# A minibinder for the *Caulobacter mirabilis* DUF427 domain-containing protein

Target sequence: MGRRALRDGRFAMSQVGSRFSLSAVPGRVRVLFEGHEVADSARTLALTETGRKPVFYFPREDVQMSVLKANGHVTINADLGRAAWFTIMRDAKIVEDVAWAYDQPIGEAELIAGYVSFRPEHVEFETEGLVNPVLHVPPMDPPYAD

Starting binder, 67 residues: SPEWVRRLAGVLLLMPGEYDLTELEKTVTEMLRKGDRTAQQLMAALERGDVEAAKAATREIIRRAQQ

Backbone model:
Amino acid sequence: MGRRALRDGRFAMSQVGSRFSLSAVPGRVRVLFEGHEVADSARTLALTETGRKPVFYFPREDVQMSVLKANGHVTINADLGRAAWFTIMRDAKIVEDVAWAYDQPIGEAELIAGYVSFRPEHVEFETEGLVNPVLHVPPMDPPYAD
Amino acid sequence: SPEWVRRLAGVLLLMPGEYDLTELEKTVTEMLRKGDRTAQQLMAALERGDVEAAKAATREIIRRAQQ
């Protein structure tokens, strides 16, 4: 109940409840890029935005960051904050915008600060069975995302 | 990252939805090069901190890009 239970100032502009939920994913989740493991975590979080399917977020220390290069692409989500994007470079393969991270997420999304997520069309997820990954990918084109 | 882009990111956080800031930066830069009045209005609003004017200019730029 933390900050949501406290009285906002009379001029505070935050008038909406959470537009998302976070939950721990039971068991291990692995991420494979063309058969190579790029993440393996027992501390994966699933973020579910209202009306969207859950997205897996991995602690950065459980991700093979040496194959990911921040590429300067940025998207803004009003509920989560500013996402930075990564290109994967492995075995002469270069795929842009494979992964993203919210380094300074806002509000209750602070739990995923620095966590990394992956586009499902470029990776495979291996789970221990309780939550199927279903992903919302932030828009990559101008915010014409409808 | 130019200061106006950082200010635009702040405005986008106050607008519902998801936005590609990098593509917006490219679009606004091209519009400014062409003398576009709406892009000029956005820049002026960001400079003076006029959030509502910045939101309005941003919405118009987005609307036009979807045509």

All structures and outcomes here came from computational prediction, not measurement.

The site centred on a target strand, V74 to N77, and its flanking loops. The binder lay alongside it, with backbone hydrogen bonds from G17 to target A78, Y19 to target I76, and L21 and T22 to target V74. Binder L12, L13 and L21 gathered around the hydrophobic target I76. Among the polar contacts, binder E18 formed a salt bridge with target R52, and binder D20 hydrogen-bonded to target H73.

Every mutation below was in the binder. Each variant was built from and compared with the template, meaning the best design so far.

## G10N

G10N, in the first helix, was predicted to be advantageous and became the template. Neither residue kept a steady contact with the target, so the contacts did not explain the gain. Replacing a flexible glycine may have steadied the helix.

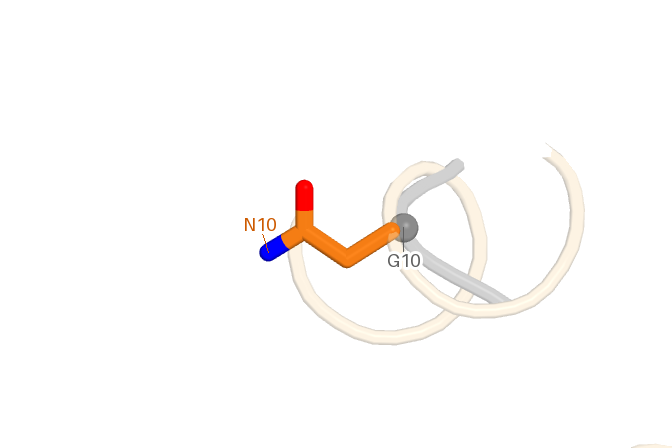
G10N, with no target residue near enough to draw; close-ups show old side chains in gray, new ones in orange and target residues in blue. The close-ups each come from a single predicted structure, whose polar contacts are dashed; only those that persist from model to model count as bonds in the text.

## M15I, E18V and Y19R

Together, M15I, E18V and Y19R came out behind in the prediction. In the binder's strand, E18 had paired with target R52 and hydrogen-bonded to target N77, despite lying near the target's acidic E49. Valine lost those polar bonds and rested against target N77, P143 and Y144 in a shifted pose. R19 kept the backbone bond to target I76, and position 15 still only grazed target A78. Losing the glutamate was a plausible cause, though it was not tested alone.

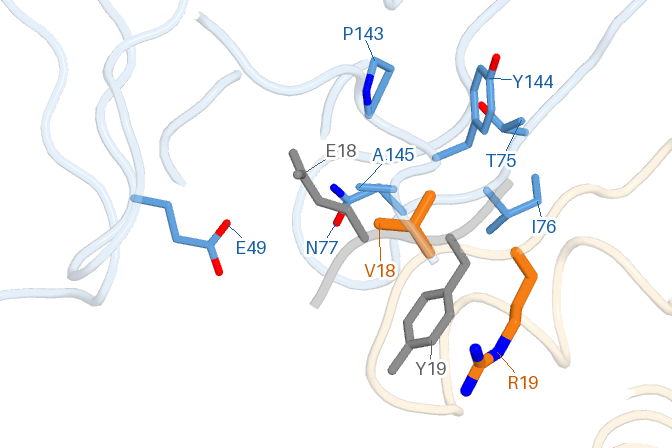
E18V and Y19R beside target E49, I76, N77, P143 and Y144.

## A9Y and E18K

The variant carrying A9Y and E18K was far less likely to bind, by the model. It could not be placed reliably on the target, leaving no new contacts to read. Lysine may have repelled target R52, which glutamate had attracted. Tyrosine may also have crowded the first helix's approach, where A9 had just reached target I76.

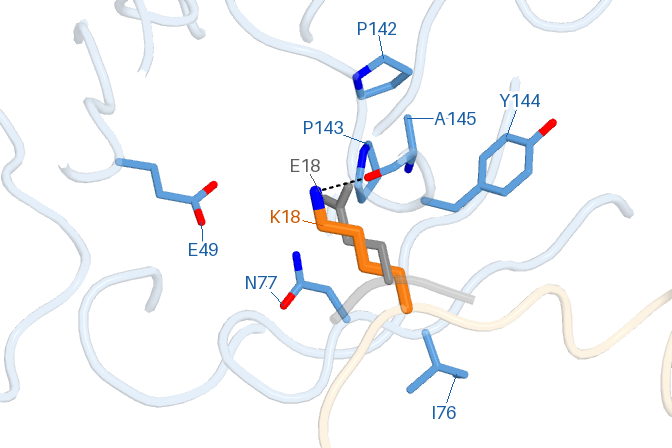
E18K with target E49, I76, N77 and P142 to A145.

## R6D and E23K

R6D with E23K was expected to enhance affinity, and both entered the template. In the first helix, R6 had lacked a steady partner, whereas D6 formed a salt bridge with target R82. In the second, E23 had only brushed target Y144, whereas K23 lay against target P143. The pose also moved. An acid should suit the neighbourhood of target R82 better than another arginine, but either mutation could have contributed.

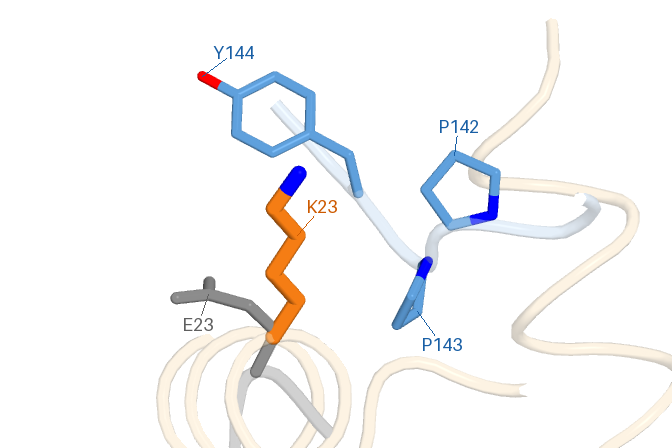
E23K beside target P142, P143 and Y144.

## T29V and A57N

T29V and A57N were predicted to be tolerated, without a gain, and were not kept. Although the pose shifted, these positions in the second and fourth helices had no lasting target contact before or after.

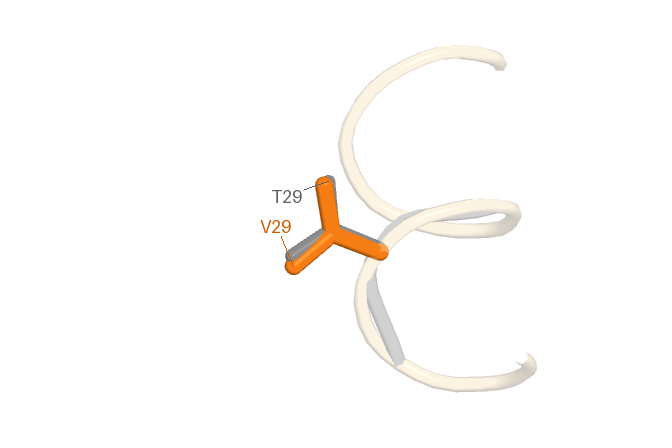
T29V, with the old binder overlaid on the new pose and no target residue within drawing range.

## D6E and T27A

D6E with T27A came out level in the prediction, so the template stood. The longer E6 preserved the salt bridge to target R82, suggesting that charge mattered more than exact reach. A27, in the second helix, gave up only threonine's faint contact with target Y144.

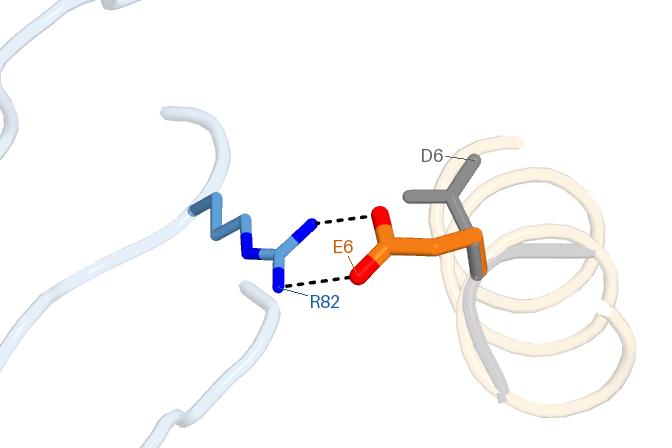
D6E and target R82, with the old binder overlaid on the new pose.

## G17N and E30V

G17N and E30V were expected to reduce affinity and were dropped. G17, in the loop before the binder's strand, had made a backbone hydrogen bond to target A78. In the altered pose, N17 lost that bond and merely skimmed target I76, N77 and A78. Position 30 stayed out of contact. Glycine adopts backbone angles that most residues find costly, which may have helped this loop meet the target.

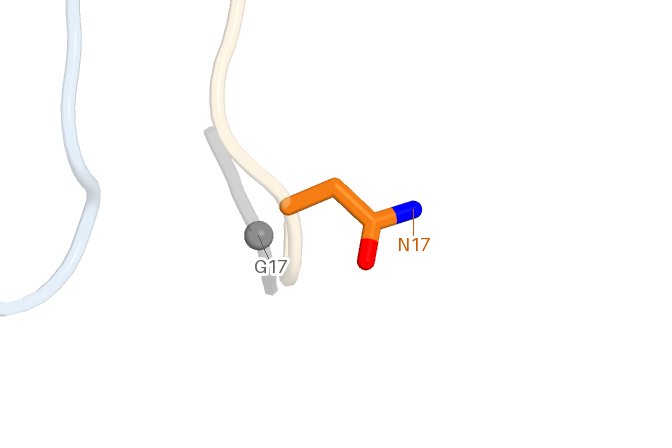
G17N, with no target residue close enough to appear.

## A56E

A56E left the binder about as likely to bind, by the model, and was not adopted. Neither residue at this fourth-helix position engaged the target. The pose moved and binder D6 gained a hydrogen bond with target R82 involving the backbone, but that extra bond brought no clear benefit.

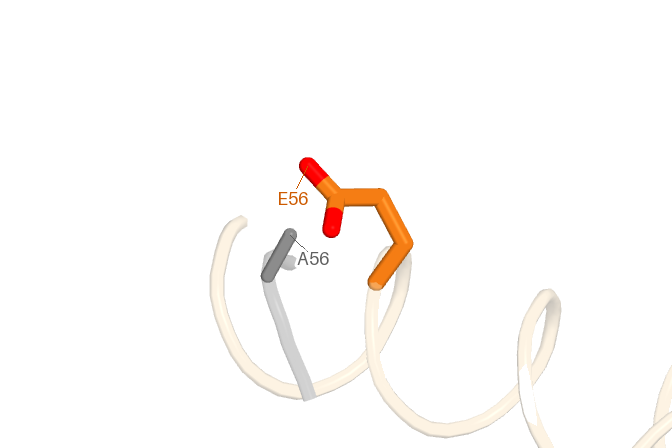
A56E, with no target residue in drawing range.

## Y19F

Y19F was predicted to be tolerated, and the template kept its tyrosine. Phenylalanine preserved the strand's backbone bond to target I76. Since the mutation removed only a hydroxyl, that group appeared dispensable.

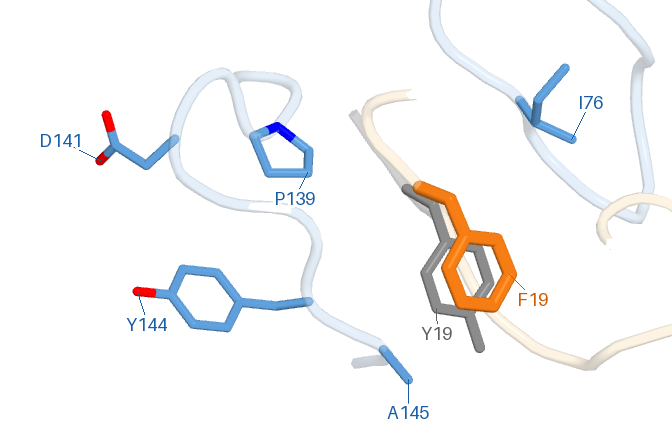
Y19F among target I76, P139, D141, Y144 and A145.

## R7K, L14Q and Q66R

R7K, L14Q and Q66R together were expected to leave affinity about unchanged and were not carried forward. Positions 7 and 14, in the first helix, had no steady target partners in either form. R66, near the binder's end, newly reached target P143, without an evident advantage for the variant.

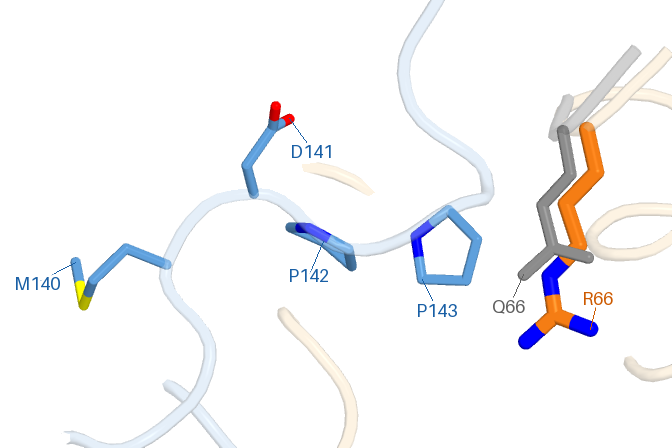
Q66R beside target M140 to P143.

## L13I, P16G and K34Q

The combination of L13I, P16G and K34Q came out ahead in the prediction and became the template. In the first helix, L13 had touched target I76 and G81, while I13 settled against target A78. Loop position 16 still only grazed that alanine, and position 34 remained off the interface.

As the pose shifted, binder Y19 gained packing against target I76, and binder D6 added a backbone hydrogen bond with target R82. Isoleucine's different branching or a more flexible loop may have allowed a closer fit, but their effects were not separated.

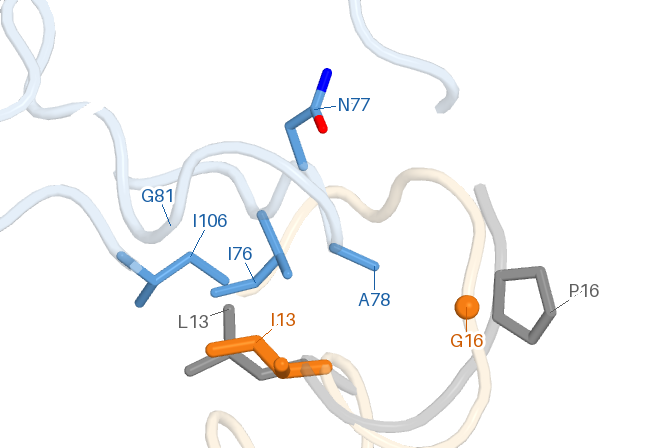
L13I and P16G with target I76, N77, A78, G81 and I106.

## I13S

I13S alone was predicted to be severely damaging. Isoleucine had nestled against target A78, whereas the small, polar serine made only glancing contact with target I76 and A78. Binder Y19 also lost its packing against target I76. This single mutation suggested that hydrophobic bulk at position 13 supported both its own contact and the packing nearby.

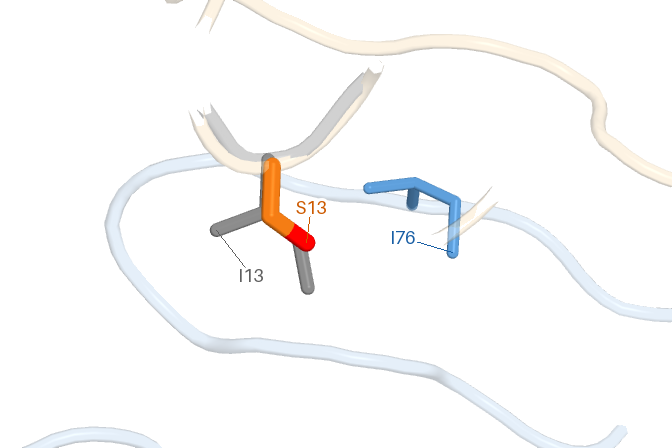
I13S and target I76, with the old binder overlaid on the new pose.

## I61L

I61L finished about even with the template in the prediction and was not kept. It exchanged similar hydrophobic residues in the fourth helix, neither in steady contact with the target.

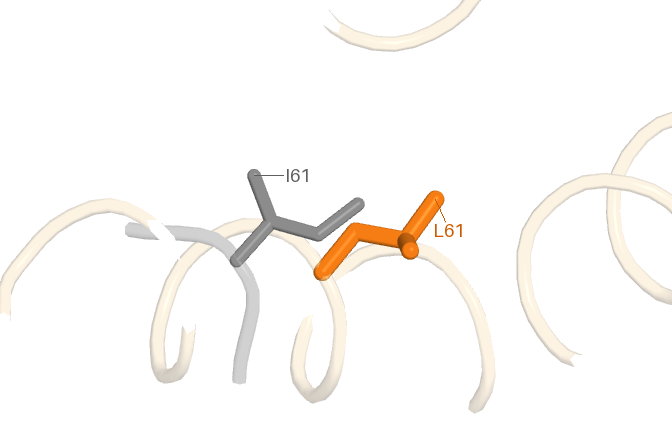
I61L, with no target residue near enough to show.

## L21M, T22V and K23Y

L21M, T22V and K23Y, at the start of the second helix, were expected to reduce affinity sharply. M21 retained leucine's backbone bond to target V74 and its packing against target V74 and I76. V22 still touched target H73 but lost threonine's hydrogen bonds to the backbone of target G72 and V74, including the main-chain pairing. K23, which in this template formed a salt bridge with target D146, gave way to a tyrosine with no stable contact.

Valine resembles threonine in shape but lacks its hydroxyl. That loss and the missing charge could each have contributed to the shifted pose and the poor result.

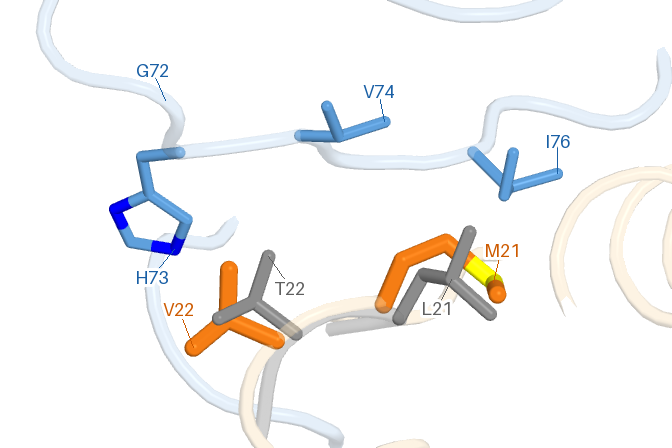
L21M and T22V beside target G72, H73, V74 and I76.

## D6P and L12K

D6P with L12K came out far behind in the prediction, and no trustworthy pose emerged. Proline removed the acid that had paired with target R82 and may have distorted the first helix. Lysine put a charge where leucine had covered target I76, a poor match for a hydrophobic surface. Either could have accounted for the loss.

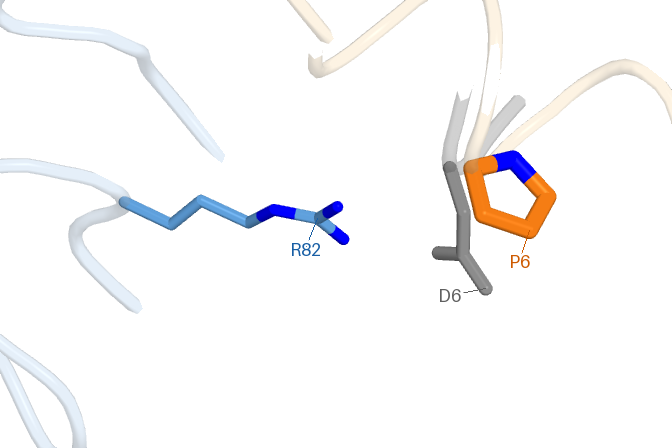
D6P and target R82, with the variant overlaid on the earlier design's pose.

## D6A, Y19F and L24F

With D6A, Y19F and L24F, the binder was less likely to bind, by the model, and the template stood. A6 lost aspartate's salt bridge and hydrogen bond to target R82. F19 kept its contacts with target I76, and F24, in the second helix, gained one with target Y144. The pose shifted, and binder I13 lost its packing against target A78. Because Y19F had been tolerated alone in an earlier template, the missing acid or the bulkier F24 seemed the likelier cause.

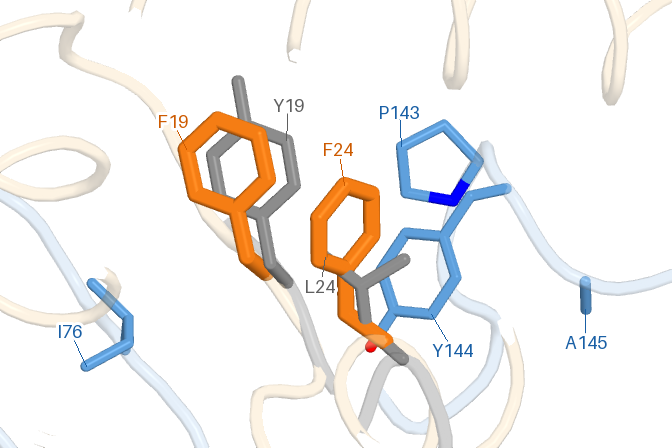
Y19F and L24F with target I76, P143, Y144 and A145.

## The final design and what the target wants

The best design overall: SPEWVDRLANVLILMGGEYDLTKLEKTVTEMLRQGDRTAQQLMAALERGDVEAAKAATREIIRRAQQ

It carried R6D, G10N, L13I, P16G, E23K and K34Q. It came out far ahead of the starting binder in the prediction, with a confidently modelled interface.

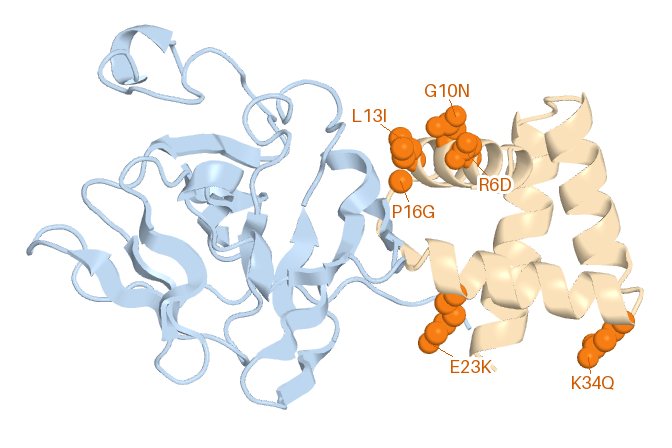
The final complex, with the target in pale blue, the binder in pale orange and side chains that differ from the start as orange spheres.

The predictions favored a binder whose backbone, at positions 17, 19, 21 and 22, paired with the target from V74 to A78. Glycine suited position 17, and threonine at 22 offered a hydroxyl to the target backbone. Hydrophobic side chains at binder positions 12, 13 and 21, with tyrosine or phenylalanine at 19, covered target V74, I76 and A78.

Around that patch, the favored arrangement placed an acid at binder position 6 against target R82, binder E18 against target R52 and N77, and binder K23 against target D146. Binder D20 held target H73 but was never varied.

The clearest thing to avoid was a small polar residue at position 13. The predictions also disfavored variants that put a charge at 12, replaced G17, removed the acid at 6 or 18, or lost the T22 hydroxyl and K23 charge, although each of those changes came bundled with other mutations.